Student: What surface does this 63-residue minibinder cover on its target, a DUF982 domain-containing protein?

The target is: MDDKRFPSPLELRLTEAHTRRVATVWEAIECLQTQWPISTLPAYRAAMRACRDALDGLRPVSEARRAFRTAAREAGLLGAKAGPPARPVSQDINPRRTGAPATQSRSA

The starting binder is: QHFSVRTYRRLLRVAERKLRYAGRKQRQRPSAAVAARLRRLRQFRRITEAQLREQIELERAAA

Structure prediction before any mutation:
Amino acid sequence: MDDKRFPSPLELRLTEAHTRRVATVWEAIECLQTQWPISTLPAYRAAMRACRDALDGLRPVSEARRAFRTAAREAGLLGAKAGPPARPVSQDINPRRTGAPATQSRSA
Amino acid sequence: QHFSVRTYRRLLRVAERKLRYAGRKQRQRPSAAVAARLRRLRQFRRITEAQLREQIELERAAA
């Protein structure tokens, strides 16, 4: 009740080796106050306000989760590090397009 | 970031409940994970208590 549970947890990458699963509005506020790398960005303030309102029952918990996720994205705390694909779309000869299936002679 | 006095008291009430639970777990079966959670909960309580004290003075001054 006092925690206000999220519909699903949000997983944050706090360092390359450490993640945290945040499952409630209370945990989100605690995370924003004690584990945030920078608290002067606009999404940080929006998340604190949305989480406060949700804790007080004045805003849906799902909206607080969305605002918290936006703040986490802004702070660089979401997602795994994904290298870009090694291959841009390059157009060397690729004969695999000639493989239109003409295999009806294989009917058993 | 300013919450109301009521909101800070609510945050602290939950923090105290979590501290009691984590404290019992650490006494019964010590672990580094629970110890780290206790340290973080104690830090949050200290910050929130200071914020509560400041907000009480602000609301008194504004009354």

Tutor: It covers a mostly helical patch, where the target's hydrophobic Trp26, Ile29, Met48 and Leu55 lie among its acidic Asp2, Asp3, Glu30 and Asp56. The binder meets it with two helices and an N-terminal loop. Every structure and outcome here is computed, not measured.

Student: Does arginine in place of the binder's Leu11 leave binding better or worse?

Tutor: Far worse, by prediction. Leu11, in the first helix, rests against the target's Trp26, Ile29 and Leu55. The variant has no reliable placement, probably because a charge suits that greasy patch poorly.

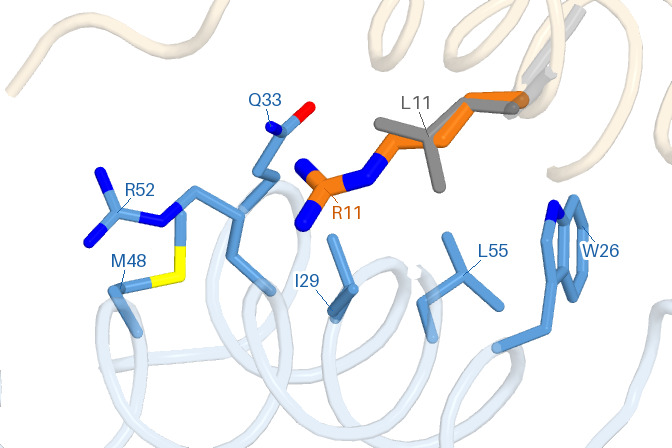
Arginine in place of Leu11 near target Trp26, Ile29 and Leu55, with the old side chain gray, the new one orange and target residues blue. Here and below, any dashes link polar atoms that lie close in one sampled model; some don't hold up in repeat predictions, and the text doesn't count them.

Student: Do glutamate in place of Arg40 and leucine in place of Phe44 give better affinity?

Tutor: No, far poorer predicted affinity. In the second helix, Arg40 forms a salt bridge with target Glu30, while Phe44 spreads over target Trp26, Ile29, Glu30, Gln33 and Thr34. No convincing complex remains. Charge repulsion and the lost ring could both contribute.

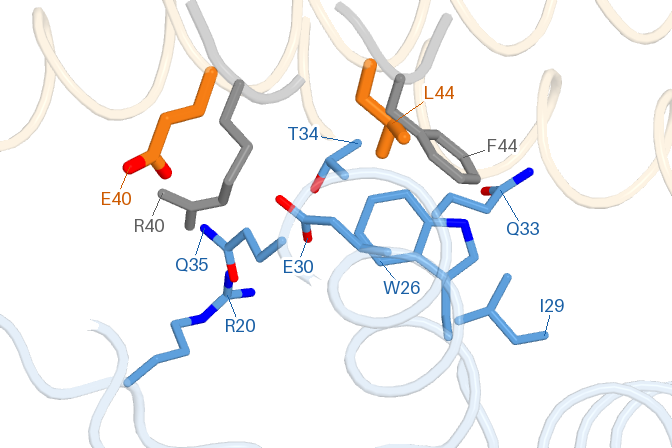
Glutamate in place of Arg40 and leucine in place of Phe44, near target Trp26, Glu30 and Thr34.

Student: Is the variant with valine in place of Ala15 a poorer binder?

Tutor: Yes, it is predicted to be much poorer. Ala15, in the first helix, only grazes target Trp26, whereas valine presses against it. There may be too little room for a branched side chain.

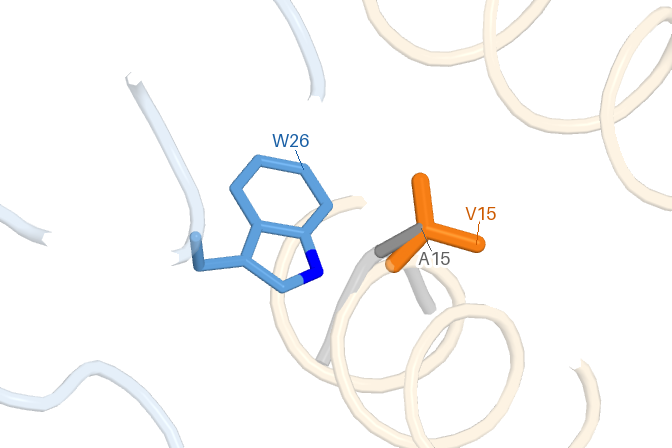
Valine in place of Ala15, beside target Trp26.

Student: What happens to binding with phenylalanine in place of Leu11?

Tutor: Predicted binding drops sharply. The ring still meets target Trp26, Ile29 and Leu55, but the backbone hydrogen bond to Trp26 goes. Binder Thr7 also loses its hydrogen bond to target Asp56, and Arg40 its salt bridge, suggesting that the bulk disturbs the wider fit.

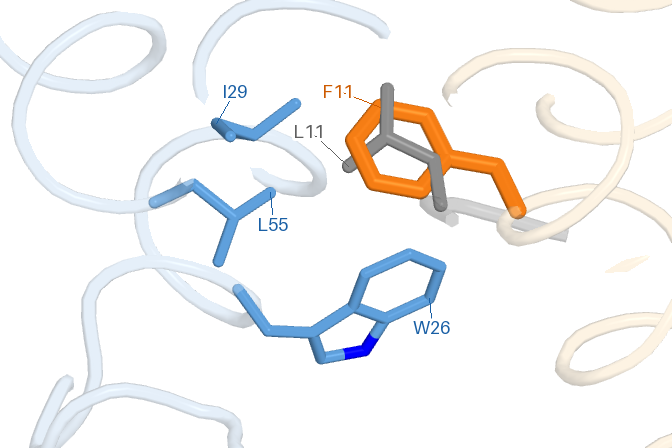
Phenylalanine in place of Leu11, against target Trp26, Ile29 and Leu55.

Student: How does the variant with phenylalanine in place of Lys18 bind?

Tutor: Much more weakly than the current lead, in the model. Both side chains lean on target Trp26 from the first helix, so the contacts leave the loss unexplained.

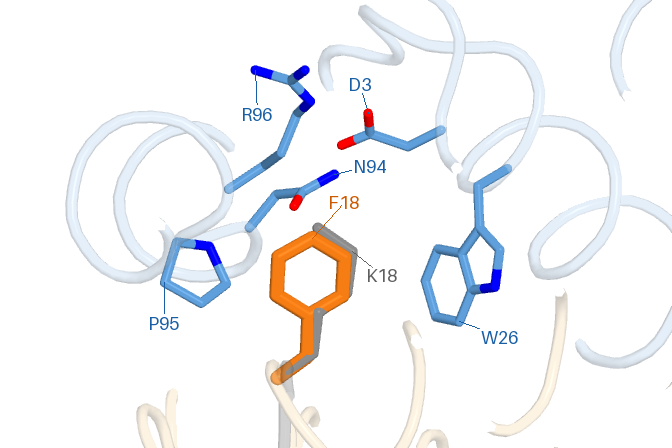
Phenylalanine in place of Lys18, overlaid near target Asp3, Trp26 and Pro95.

Student: Does asparagine in place of Lys18 make a weaker or stronger partner?

Tutor: Weaker, the prediction says. Asparagine hardly reaches target Trp26, perhaps because it lacks lysine's long hydrocarbon stem.

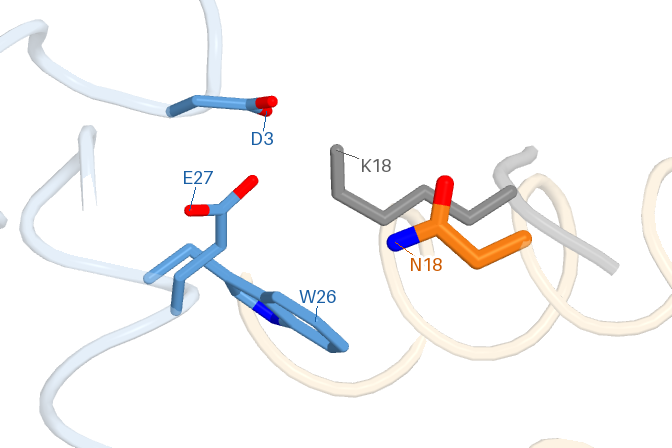
Asparagine in place of Lys18, near target Asp3, Trp26 and Glu27.

Student: Is binding better or worse with methionine in place of Phe3?

Tutor: Far worse, as modelled. From the binder's loop, Phe3 touches target Ile29, Met48 and Arg52. Methionine keeps only Arg52, so a broad ring seems better able to span this site.

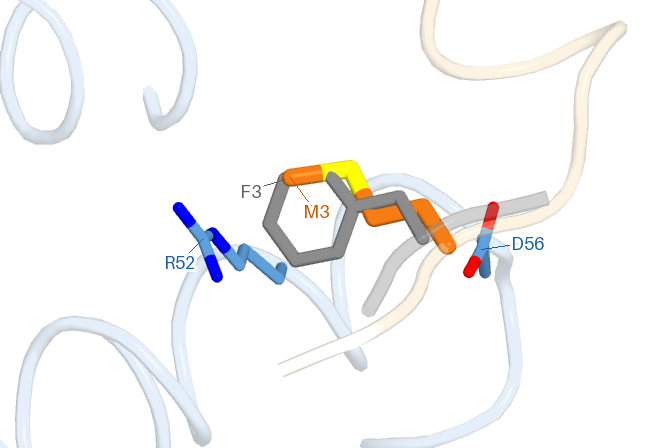
Methionine in place of Phe3, overlaid near target Arg52 and Asp56.

Student: Does affinity improve with glutamate in place of Lys18 and methionine in place of Phe44?

Tutor: No, computed affinity is far poorer. Both positions let go of target Trp26: glutamate finds no lasting partner, and methionine retains only target Glu30. Either loss could be responsible.

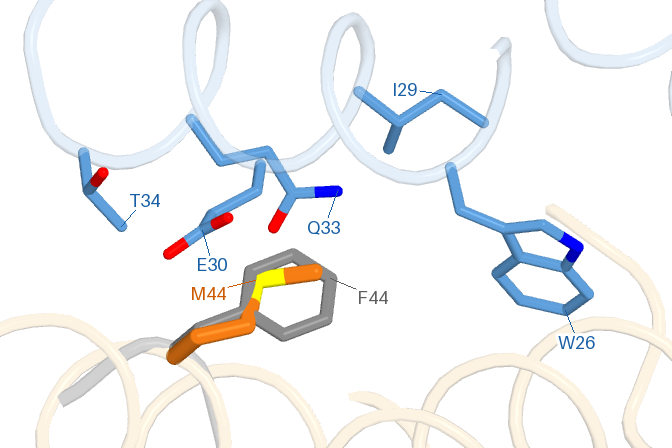
Methionine in place of Phe44, near target Trp26, Ile29 and Glu30.

Student: Does isoleucine in place of Lys18 make a poorer binder?

Tutor: Yes, far poorer by prediction. Lysine lies along target Trp26, while this variant cannot be placed with confidence. Hydrophobicity alone apparently cannot replace lysine.

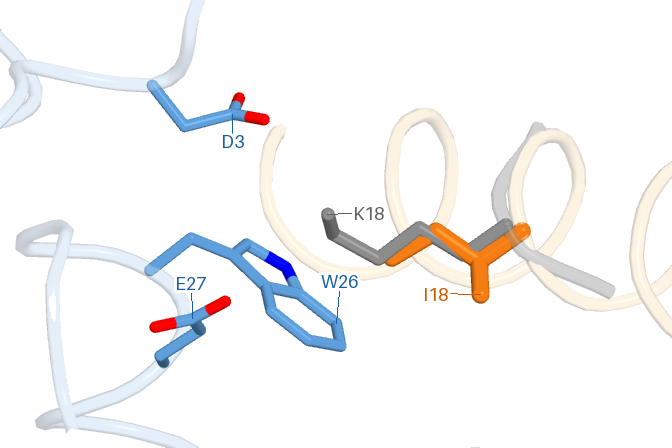
Isoleucine in place of Lys18, near target Asp3, Trp26 and Glu27.

Student: What happens with isoleucine in place of Val14 and histidine in place of Lys18?

Tutor: Expected binding falls steeply. Both first-helix positions still touch target Trp26, but position 14 loses target Asp2, and binder Gln43 leaves target Thr34. The effects of the two changes cannot be separated.

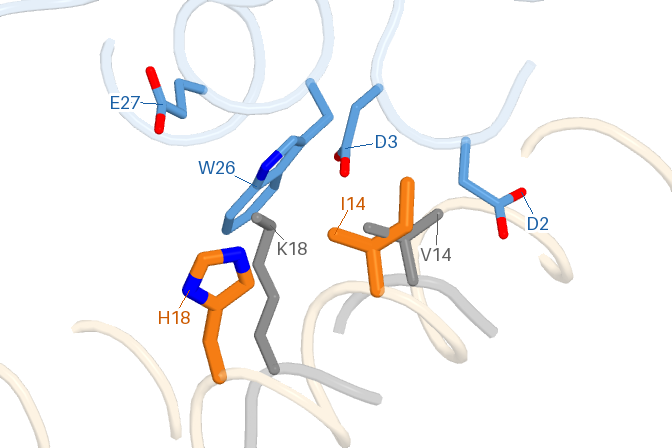
Isoleucine in place of Val14 and histidine in place of Lys18, near target Asp2, Asp3 and Trp26.

Student: How does lysine in place of Gln1 compare with the current lead?

Tutor: It is predicted to bind more weakly. Gln1, at the binder's tip, rests on target Met48, whereas lysine makes no consistent contact. Even this peripheral touch may count.

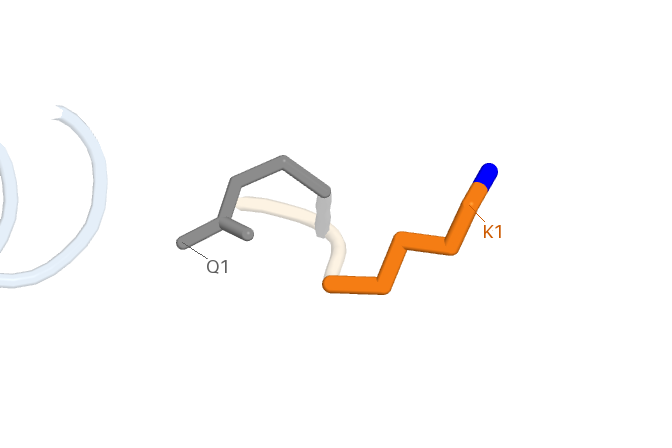
Lysine in place of Gln1, overlaid with no target residue close enough to draw.

Student: With histidine in place of Arg40 and tyrosine in place of Phe44, is the binder weaker or stronger?

Tutor: Weaker, it appears from the model. Histidine loses the salt bridge and only brushes target Glu30 and Thr34. Tyrosine gains a hydrogen bond to target Gln33 but gives up Ile29 and Thr34. The binder shifts, and its Gln43 also leaves Thr34, so the new bond seemingly fails to repay the losses.

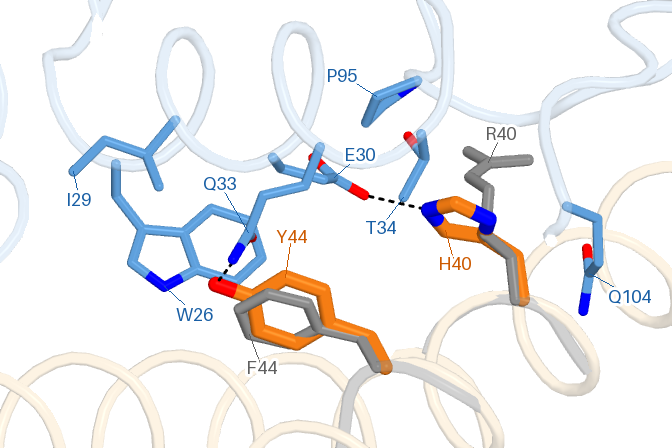
Histidine in place of Arg40 and tyrosine in place of Phe44, overlaid near target Trp26, Glu30 and Gln33.

Student: Do lysine in place of Arg10 and tyrosine in place of Ala22 leave binding better or worse?

Tutor: Better, by prediction, and the variant with both becomes the current lead. Lys10, in the first helix, keeps arginine's contact with target Leu55 and the hydrogen bond to its backbone. It trades a salt bridge to target Asp2 for one to Asp56, and no longer sits by the positive target Lys4. That plausibly helps, but Tyr22 could contribute too, although it has no regular contact with the target.

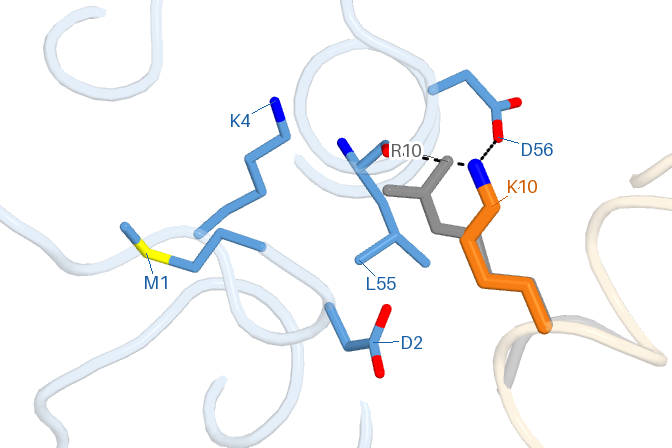
Lysine in place of Arg10, near target Asp2, Lys4, Leu55 and Asp56.

Student: Does methionine in place of Leu41 give better affinity than this new lead has?

Tutor: No, poorer predicted affinity. Either side chain reaches target Trp26 from the second helix. Binder Arg6 gains a salt bridge to target Asp56, but binder Gln43 loses target Thr34. Leucine may seat this helix better.

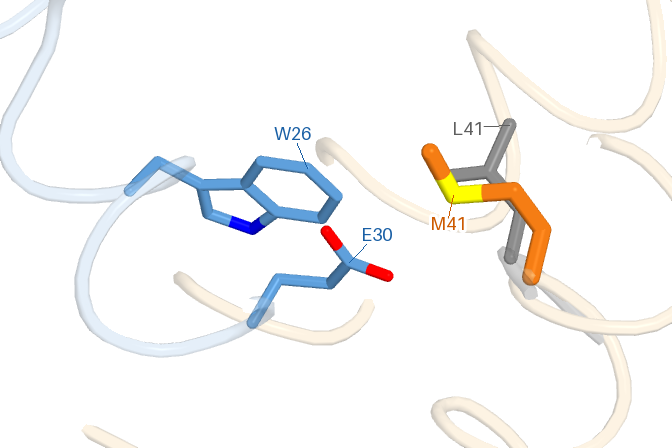
Methionine in place of Leu41, near target Trp26 and Glu30.

Student: Is the variant with methionine in place of Lys18 and glutamate in place of Arg40 a poorer binder?

Tutor: Yes, much poorer, as computed. In the current lead, Lys18 forms a salt bridge with target Asp3 besides touching Trp26; methionine keeps only Trp26. Glutamate hydrogen-bonds to target Gln35 but brings negative charge beside target Glu30, and the binder shifts. Both changes look electrostatically costly.

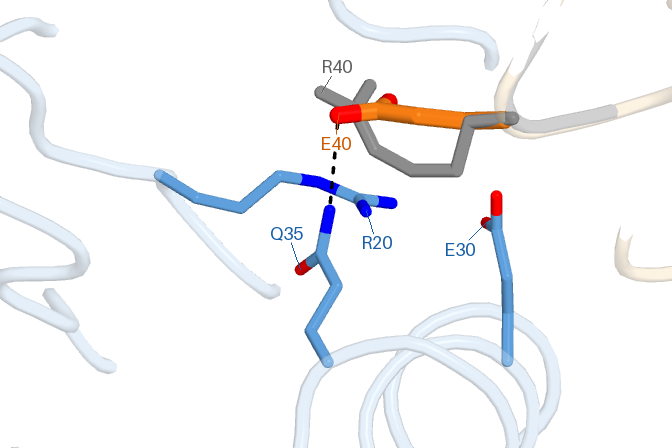
Glutamate in place of Arg40, overlaid near target Arg20, Glu30 and Gln35.

Student: What happens to binding with leucine in place of Arg40?

Tutor: Predicted binding increases, so leucine joins Lys10 and Tyr22 in the current lead. Just before this change, Arg40 has no salt bridge to target Glu30; it touches target Gln35 and sits near the positive target Arg20. Leucine nestles against target Glu30, Thr34 and Gln35, probably relieving repulsion while improving the fit.

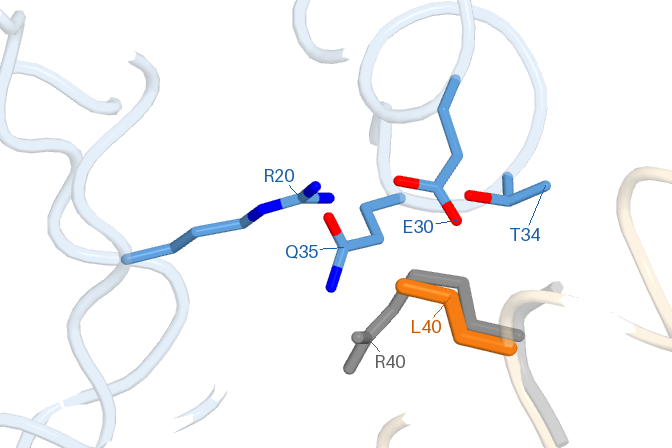
Leucine in place of Arg40, near target Arg20, Glu30, Thr34 and Gln35.

Student: How does the variant with serine in place of Ala15 bind?

Tutor: Far more weakly than the current lead, by prediction. Ala15 now sits against target Trp26, and with serine no dependable arrangement emerges. A hydroxyl may be unwelcome there. Given valine's result, the position seems to need something both small and nonpolar.

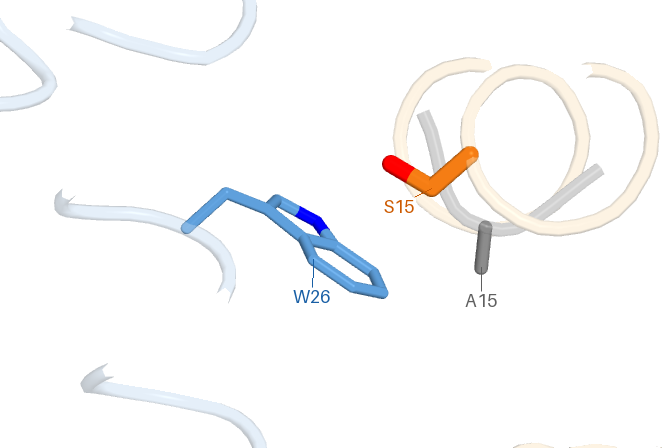
Serine in place of Ala15, overlaid beside target Trp26.

Student: Do proline in place of Leu11 and asparagine in place of Ala36 make a weaker or stronger partner?

Tutor: Much weaker, the model suggests, with no settled position on the target. Leu11 contacts target Ile29 and Leu55 and has a backbone hydrogen bond to Trp26, while Ala36, in the second helix, has no stable contact. Proline disrupting the first helix is the likelier cause, though it is not tested alone.

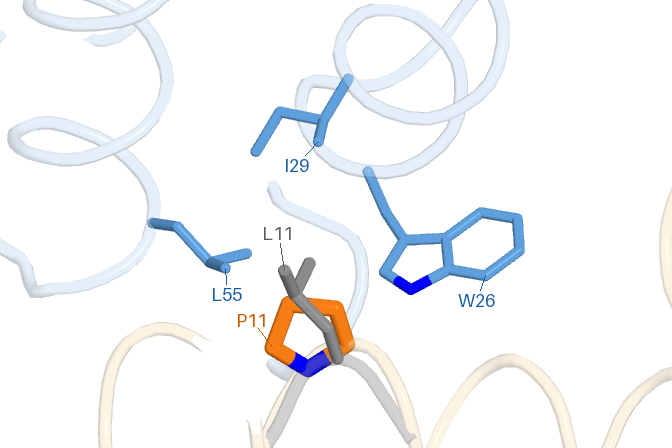
Proline in place of Leu11, overlaid near target Trp26, Ile29 and Leu55.

Student: Is binding better or worse with glutamine in place of Arg17?

Tutor: Neither; predicted binding is about equal, and the current lead keeps arginine. Arg17, in the first helix, forms salt bridges with target Asp2 and Asp3, whereas glutamine merely skims target Met1. Those bridges may add little, perhaps because water competes for the charges.

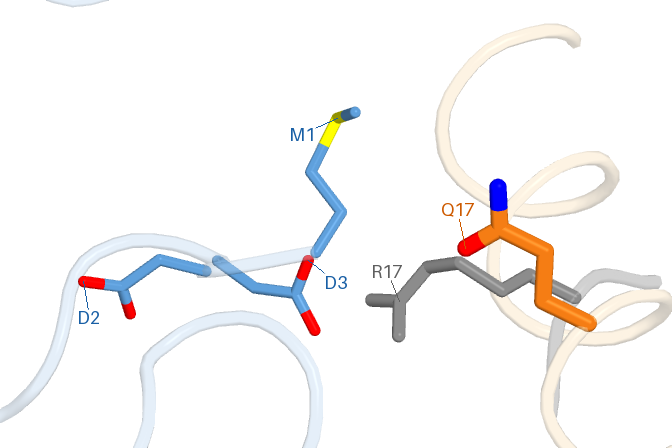
Glutamine in place of Arg17, near target Met1, Asp2 and Asp3.

Student: Which design comes out best overall?

Tutor: The one with lysine in place of Arg10, tyrosine in place of Ala22 and leucine in place of Arg40. It is predicted to bind far better than the start, with a confidently modelled interface.

Its sequence is: QHFSVRTYRKLLRVAERKLRYYGRKQRQRPSAAVAARLRLLRQFRRITEAQLREQIELERAAA

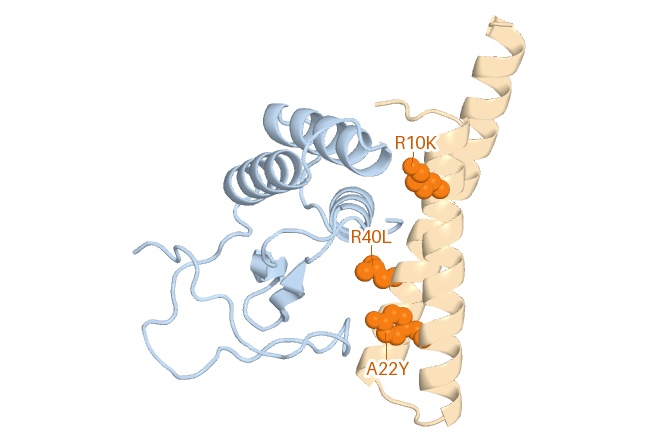
The whole final complex, with the target pale blue, the binder pale orange and side chains that differ from the start as orange spheres.

Student: So what does this target want from a binder?

Tutor: The predictions favor a close fit around target Trp26 and its hydrophobic neighbours. On the binder, that means leucine at 11 and 41, a small alanine at 15, and phenylalanine at 3. Val14 and Phe44 also line this surface, though they are changed only alongside other positions. Lys18 beats every replacement tried, probably because its stem lies on target Trp26 while its charge can reach Asp3.

At the binder's edges, the predictions favor glutamine at 1, an uncharged leucine at 40, and lysine at 10 facing target Asp56, though that lysine's gain comes together with Tyr22. Position 17 tolerates glutamine. They argue against charge, extra bulk or proline at 11, a larger or polar residue at 15, and probably acids at 18 or 40, close to the target's own negative charges.